# Redesigning a nanobody against a phage head closure protein

The target was a phage head closure protein from Bacillaceae, or possibly one domain of it: MVNVIIQRYMEIDDGMGGKDYDWDNHLEIEGTLDQLSGDEVLASDKLGELSSHIFIIFEIVDVKRGDRFLVGDNKDIYNVTNVDNPNNMDRHLEIKLKYTGERYG

The starting nanobody, numbered sequentially along its chain, was: QVQLVETGGGLVQPGGSLRLSCTASGFTFKNSFMYWVRQAPGKGLEWLSEIGGLGGTTSYADSVKGRFTISRDNAKNTLYLQMNSLQPDDTAVYFCAKPNGGRRGQISSNDYWGQGTQVTVSS

Structure prediction before any mutation:
């Protein structure tokens, strides 16, 4: 299990009459991070959503494509490429991620 | 609807301690970042501390680091601020808040806020 901060890019009211956009701290949760196999990476590329990793969250939370994950103490940055949020009977989310190679901060 | 209610304020002597509580409802508390802010008489709002949904991610303004401790009890949907070594300059109305579009360590007018609790440090 690893802790992640989920950030969402959104409009920020700066109080000065202009509109600004930045990453907001949306959620902090835990789950498991696994690297995709070569075949899984290739399959994701053919679907147009090239992914390097999968993250499993053992609860249903509000995560969507375009969010980013800051993973672990190092806050390594992963972009959310796909969220498998099945019907209400499922107890987990399967989230495809693309590792950016960068750290937050 | 998001509701935040602060309690635990009061009058305390310099050097004393207080623990503020904030009871939350209307959202999934355990996943959400939360923070404390205060407003001293005649001053603007001052961000103090924030905590992540699991309690593992915390940060503090330099003015309170080492004296204040943020914590949470997700089973009780409650946020806490333990304030030690209080001084007259800590006199303020203290608010808990839920972020809604703010940057880390910043205050946003779109955030959800409680009504506040008064802390007065005086001999």
């Amino acid at each position: 299990m690893v802790n992640v901060i989920i950030q969402r890019y959104m409009e920020i009211d700066d109080g000065m009459g202009g509109k600004d956009y930045d990453w907001d701290n949306h959620l902090e949760i835990e789950g498991t991070l696994d690297q995709l196999s070569g075949d899984e990476v290739l399959a994701s590329d053919k679907l147009g959503e090239l992914s390097s990793h999968i993250f499993i969250i053992f609860e249903i939370v509000d995560v969507k494509r375009g969010d980013r994950f800051l993973v672990g103490d190092n806050k390594d940055i992963y972009n959310v490429t796909n969220v498998d949020n099945p019907n209400n009977m499922d107890r987990h989310l399967e989230i495809k991620l693309k590792y950016t190679g960068e750290r937050y901060g | 609807q998001v509701q935040l209610v602060e309690t635990g304020g009061g009058l305390v002597q310099p050097g004393g301690s207080l623990r503020l509580s904030c009871t939350a409802s209307g959202f999934t508390f355990k996943n959400s970042f939360m923070y404390w802010v205060r407003q001293a008489p005649g001053k603007g709002l001052e961000w103090l501390s924030e905590i992540g949904g699991l309690g593992g991610t915390t940060s503090y303004a330099d003015s309170v680091k080492g004296r204040f401790t943020i914590s949470r009890d997700n089973a009780k949907n409650t946020l806490y601020l333990q304030m030690n070594s209080l001084q007259p300059d800590d006199t303020a109305v203290y608010f808990c808040a839920k972020p809604n579009g703010g940057r880390r360590g910043q205050i946003s007018s779109n955030d959800y806020w409680g009504q506040g609790t008064q802390v007065t440090v005086s001999s």

All structures and outcomes here are a model's predictions, untested by experiment.

## Design 1: Positions 57 and 110

Arginine in place of Thr57, with serine in place of Asn110, was predicted to make the binder less potent than the starting design. In CDR2, Thr57 had rested against the target's Ile5 and hydrogen-bonded to its Glu28, while Asn110 in CDR3 had only grazed the target's Asp13. The variant could not be placed reliably, and neither change could be blamed alone. The starting design remained the current lead.

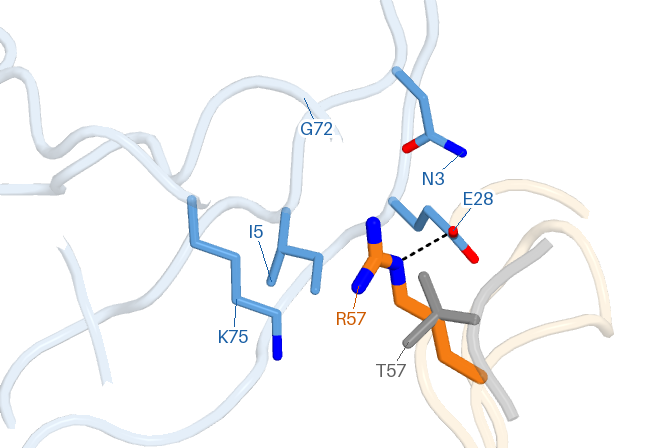
Arginine (orange) in place of Thr57 (gray), with target residues including Ile5 and Glu28 in blue. Dashes in these pictures mark polar contacts in a single prediction; the text goes by what most predictions agree on, which may be fewer bonds.

## Design 2: Positions 31 and 100

The variant with glutamine in place of both Asn31 and Asn100 was a stronger predicted binder than the current lead. In CDR1, Gln31 kept the backbone hydrogen bond to the target's Glu28. It also packed against the target's Ile29 and Val61 and hydrogen-bonded to its Glu59 and Ile60 backbone, plausibly thanks to glutamine's extra reach. Position 100 in CDR3 made no lasting contact either way, though its contribution was not isolated. Both changes were carried forward.

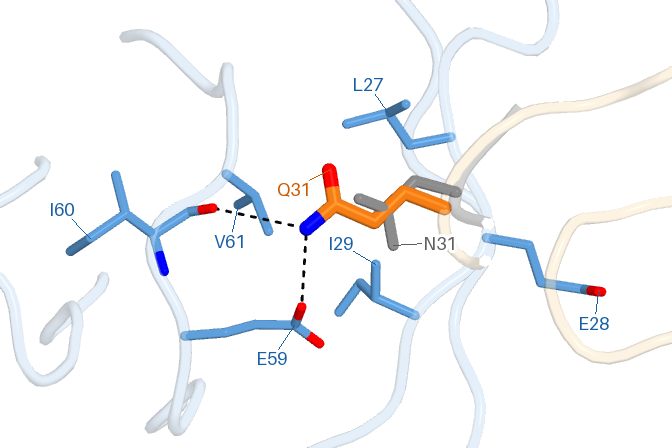
Glutamine in place of Asn31, with target residues including Glu28, Glu59 and Ile60.

## Design 3: Position 105

For aspartate in place of Gly105, the model expected binding to fall. Neither residue engaged the target consistently, but nearby Gly102 in CDR3 lost its backbone hydrogen bond to the target's Asp24. Reduced flexibility, or negative charge near an acidic surface, may have disturbed the loop. The change was dropped.

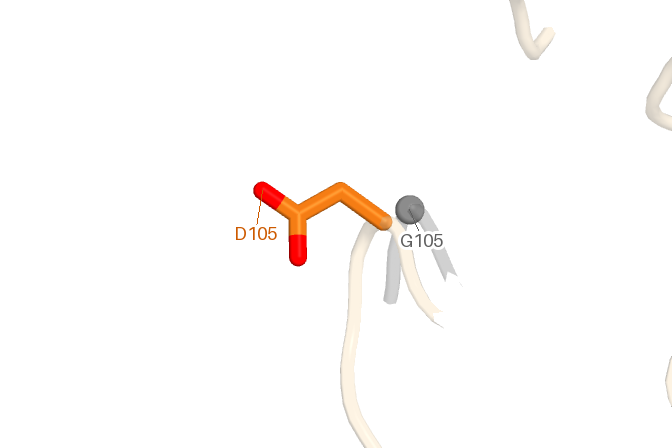
Aspartate in place of Gly105, with no target residue close enough to show.

## Design 4: Positions 32 and 103

Aspartate in place of Ser32, with tyrosine in place of Arg103, made the modelled binder far less potent than the current lead. The binder's Ser32 had brushed the target's Leu27, and Arg103 in CDR3 had lain against the target's Ile12. No dependable binding arrangement emerged afterward. Both changes made the binder more negative, perhaps a poor match for this acidic site, and neither was kept.

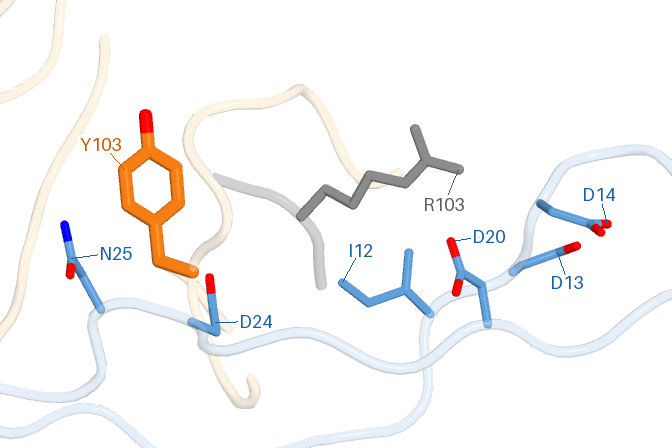
Tyrosine in place of Arg103, overlaid on the earlier pose, with target residues including Ile12, Asp20 and Asp24.

## Design 5: Position 52

The variant with arginine in place of Gly52 was a weaker predicted binder. Where glycine had skimmed the target's Glu28, arginine formed a salt bridge with it and packed against the target's Ile5. However, the binder's Phe33 lost its packing against that glutamate, and its Leu54 lost the target's Asn3 and Ile29. The bulky newcomer seemed to cost its neighbors more than it added, so Gly52 stayed.

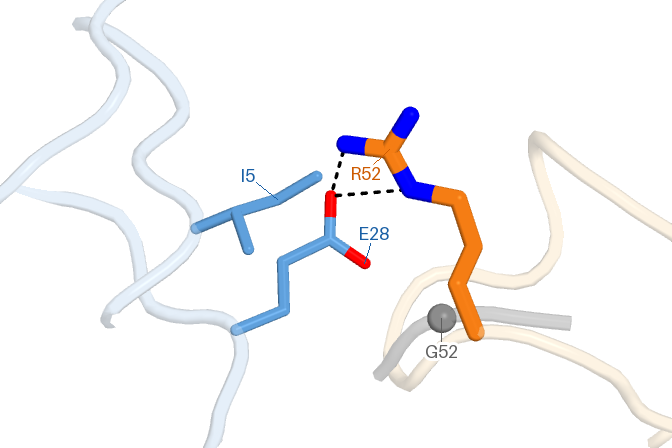
Arginine in place of Gly52, with the target's Ile5 and Glu28.

## Design 6: Position 33

For serine in place of Phe33, the model expected binding to fall sharply. This CDR1 ring had covered Ile5, Asn25, Leu27 and Glu28 on the target's strands. Small, polar serine probably could not replace that broad surface, and the variant found no convincing fit. Phe33 was retained.

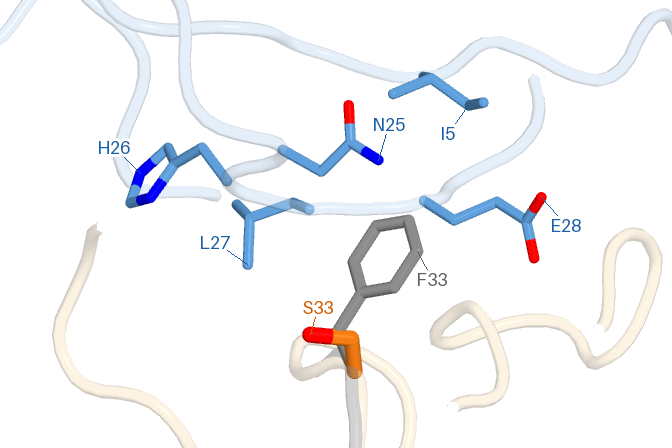
Serine in place of Phe33, overlaid on the earlier pose, with the target's Ile5 and Asn25 through Glu28.

## Design 7: Position 101

Serine in place of Gly101 was predicted to render the binder less potent. Glycine had lightly touched the target's Met10 and Asp24, whereas serine grazed only the methionine. Backbone hydrogen bonds from the binder's Gly55 and Gly102 to the target's Glu28 and Asp24, respectively, also disappeared. CDR3 may have needed glycine's flexibility here, and the change was discarded.

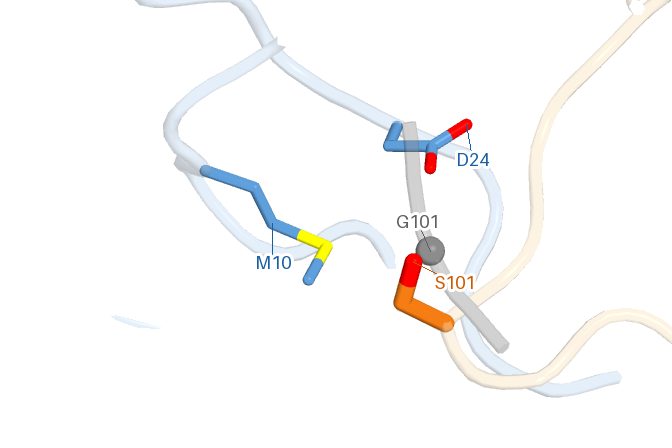
Serine in place of Gly101, with the target's Met10 and Asp24.

## Design 8: Position 57

The variant with serine in place of Thr57 was about level with the current lead in predicted binding. Threonine's packing against the target's Ile5 and hydrogen bond to its Glu28 faded to glancing contacts, suggesting that neither was essential. The current lead kept Thr57.

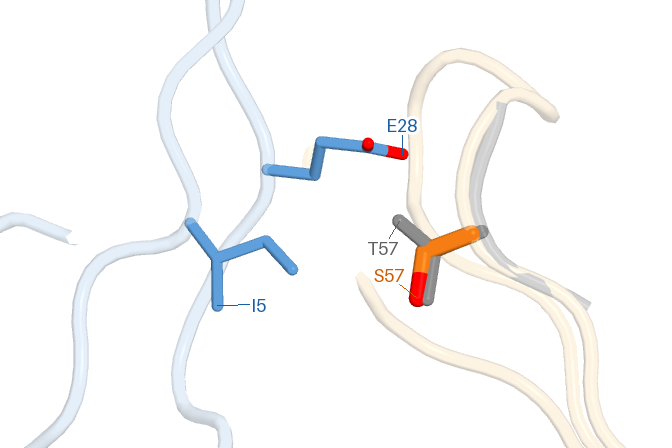
Serine in place of Thr57, with the target's Ile5 and Glu28.

## Design 9: Position 55

For alanine in place of Gly55, the model expected binding to rise. Glycine had made a backbone hydrogen bond to the target's Glu28, while alanine packed against that residue and the target's Asn3. The binder's Gly56 and Thr57 gained backbone hydrogen bonds to the same glutamate. Its Leu54 stopped packing against both target residues and traded its earlier bond to the glutamate for one joining the two backbones. The added methyl may have settled CDR2 into a better shape, and Ala55 was carried forward.

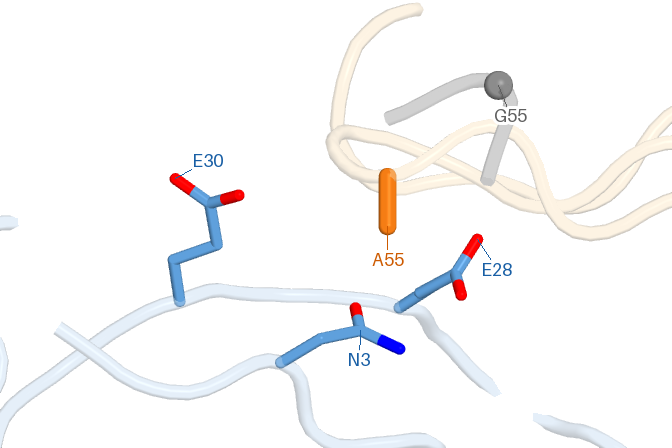
Alanine in place of Gly55, with the old binder overlaid on the new pose beside the target's Asn3, Glu28 and Glu30.

## Design 10: Position 30

Glycine in place of Lys30 left the modelled binder far less potent than the current lead. Lysine's salt bridge to the target's Glu59 gave way to a faint contact with its Glu28, and the binder shifted. The binder's Phe33 gained a backbone bond to the target's His26, but its Phe33, Ala55 and Arg103 lost interactions with the target's Glu28, Asn3 and Asp24, respectively. Lys30, a likely anchor for CDR1, stayed.

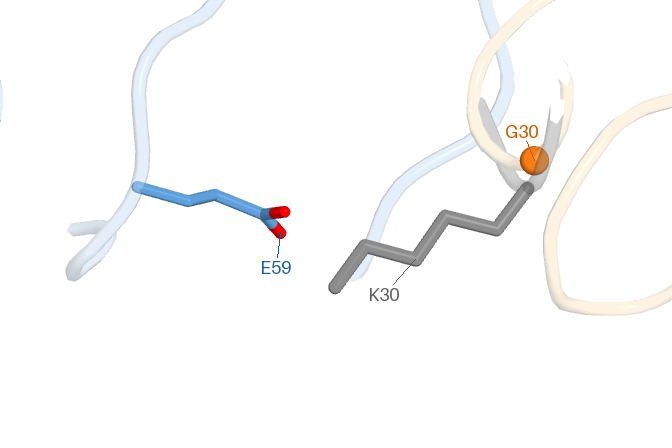
Glycine in place of Lys30, with the target's Glu59.

## Design 11: Position 31

The variant with asparagine in place of Gln31, restoring the original residue, was a much weaker predicted binder. Asparagine preserved contacts with the target's Glu28, Ile29 and Glu59 but missed the hydrogen bond to its Ile60 backbone. The binder's Arg103 also lost its salt bridge to the target's Asp24. This single change supported the idea that glutamine's length mattered, and Gln31 remained.

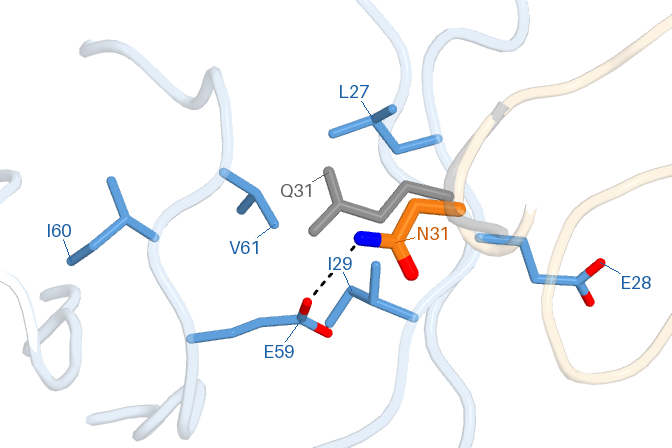
Asparagine in place of Gln31, with target residues including Ile29, Glu59 and Ile60.

## Design 12: Positions 33 and 104

For threonine in place of Phe33 and lysine in place of Arg104, the model expected binding to drop steeply. The ring had covered the target's patch around Ile5 and Leu27, and the CDR3 arginine had leaned on the target's Asp14. The variant's placement was uncertain. Design 6 made the missing ring a likely cause, though lysine could have contributed. Both changes were dropped.

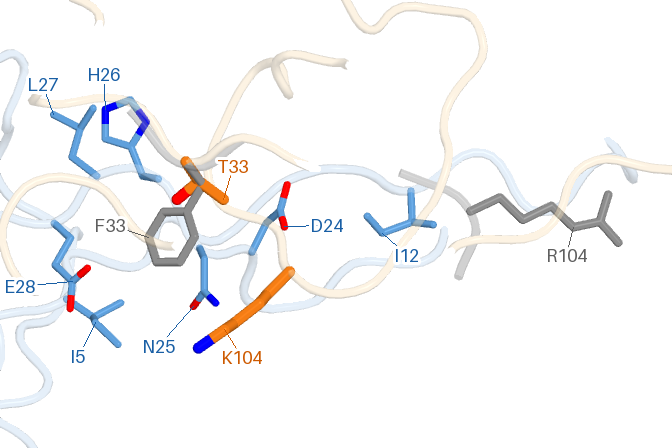
Threonine in place of Phe33 and lysine in place of Arg104, overlaid on the earlier pose, with target residues including Ile5, Ile12 and Leu27.

## Design 13: Position 33

Isoleucine in place of Phe33 was predicted to make the binder far less potent. Without the ring against the target's strands, the model again produced no trustworthy complex. Hydrophobicity alone was apparently insufficient, pointing to phenylalanine's size and flat shape. The current lead stood.

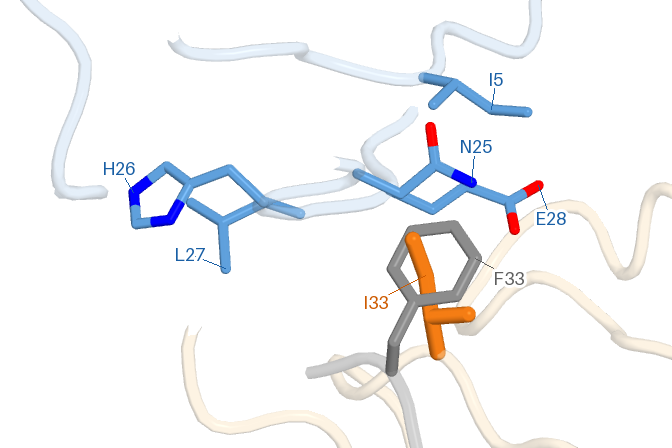
Isoleucine in place of Phe33, with the target's Ile5 and Asn25 through Glu28.

## Design 14: Position 104

The variant with methionine in place of Arg104 was a weaker predicted binder. Packing at this position moved from the target's Asp14 to its Asn25. The binder's Arg103 picked up the target's Ile12 and switched its salt bridge from the target's Asp24 to Asp22. Positive charge probably suited these acidic surroundings better, and Arg104 stayed.

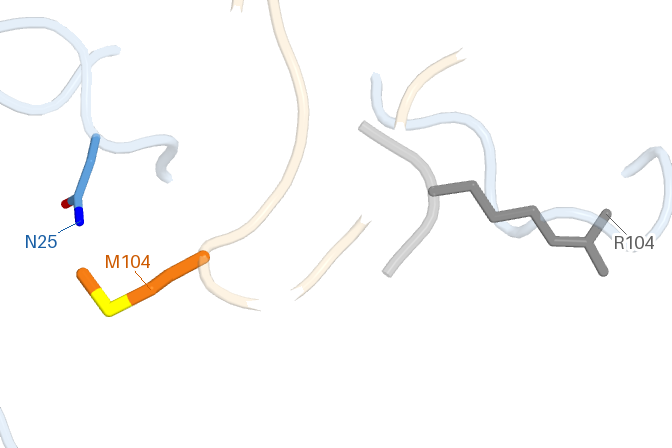
Methionine in place of Arg104, with the old binder overlaid on the new pose beside the target's Asn25.

## Design 15: Position 106

For glycine in place of Gln106, the model expected binding to rise substantially. Neither residue held a contact of its own, but the binder's Arg103 now packed against the target's Asp24, and its Arg104 gained a salt bridge to the target's Asp20. Glycine may have let CDR3 bend to present both arginines better. The change was kept.

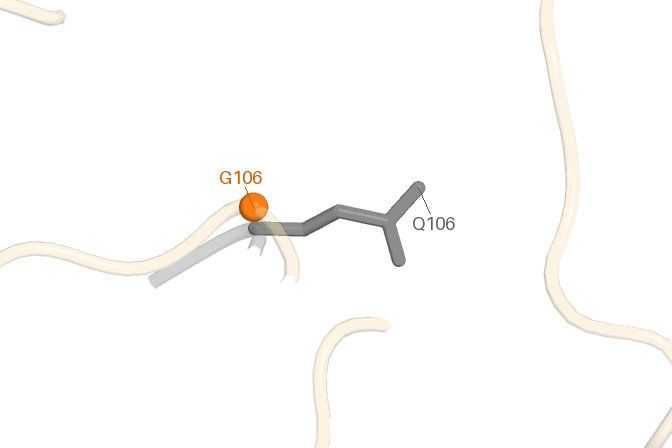
Glycine in place of Gln106, with no target residue near enough to draw.

## Design 16: Position 53

Asparagine in place of Gly53 rendered the modelled binder less potent than the current lead. It kept glycine's backbone bond to the target's Glu28 and added packing and hydrogen bonding there, while the binder's Leu54 and Ala55 also gained contacts with that glutamate. Yet the binder's Gln31 lost its hold on the target's Glu28 and Ile29, and its Phe33 lost the target's Ile5. CDR2 seemed to gain at CDR1's expense, so Gly53 stayed.

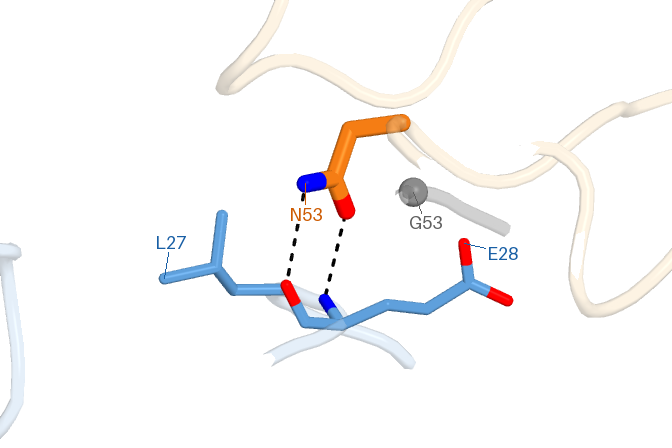
Asparagine in place of Gly53, with the target's Leu27 and Glu28.

## The final design

Design 15 was the overall best, carrying Gln31, Ala55, Gln100 and Gly106. Its interface was modelled confidently, and it was predicted to bind far better than the start.

Its sequence was: QVQLVETGGGLVQPGGSLRLSCTASGFTFKQSFMYWVRQAPGKGLEWLSEIGGLAGTTSYADSVKGRFTISRDNAKNTLYLQMNSLQPDDTAVYFCAKPQGGRRGGISSNDYWGQGTQVTVSS

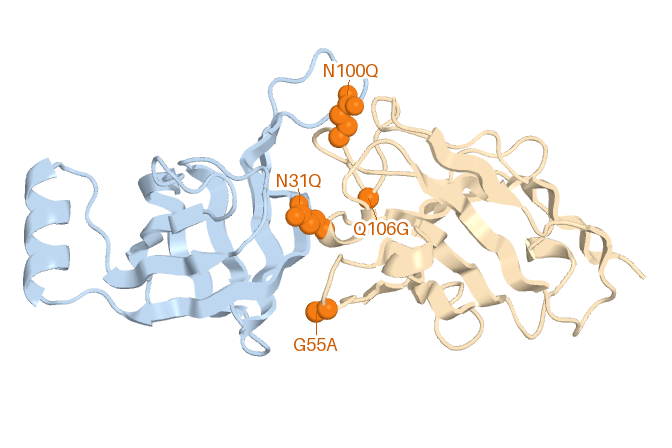
The final complex, with the target pale blue, the binder pale orange and side chains that differ from the start as orange spheres.

## What this target wants from a binder

In CDR1, the predictions favored a positive side chain at position 30 for the target's Glu59, glutamine at 31 to reach the target's Ile60 backbone, and phenylalanine at 33 to cover the target's strands. In CDR2, they favored small residues around the target's Glu28, where the binder's backbone did much of the hydrogen bonding: glycine at 52 and 53, alanine at 55, and threonine or serine at 57. In CDR3, they favored arginines at 103 and 104 facing the target's Asp14, Asp20 and Asp24, with glycines at binder positions 101, 105 and 106, probably for flexibility.

The predictions argued against removing the binder's Phe33 ring, making the binder more negative near this acidic site, or crowding CDR2 with larger side chains whose new contacts displace existing ones.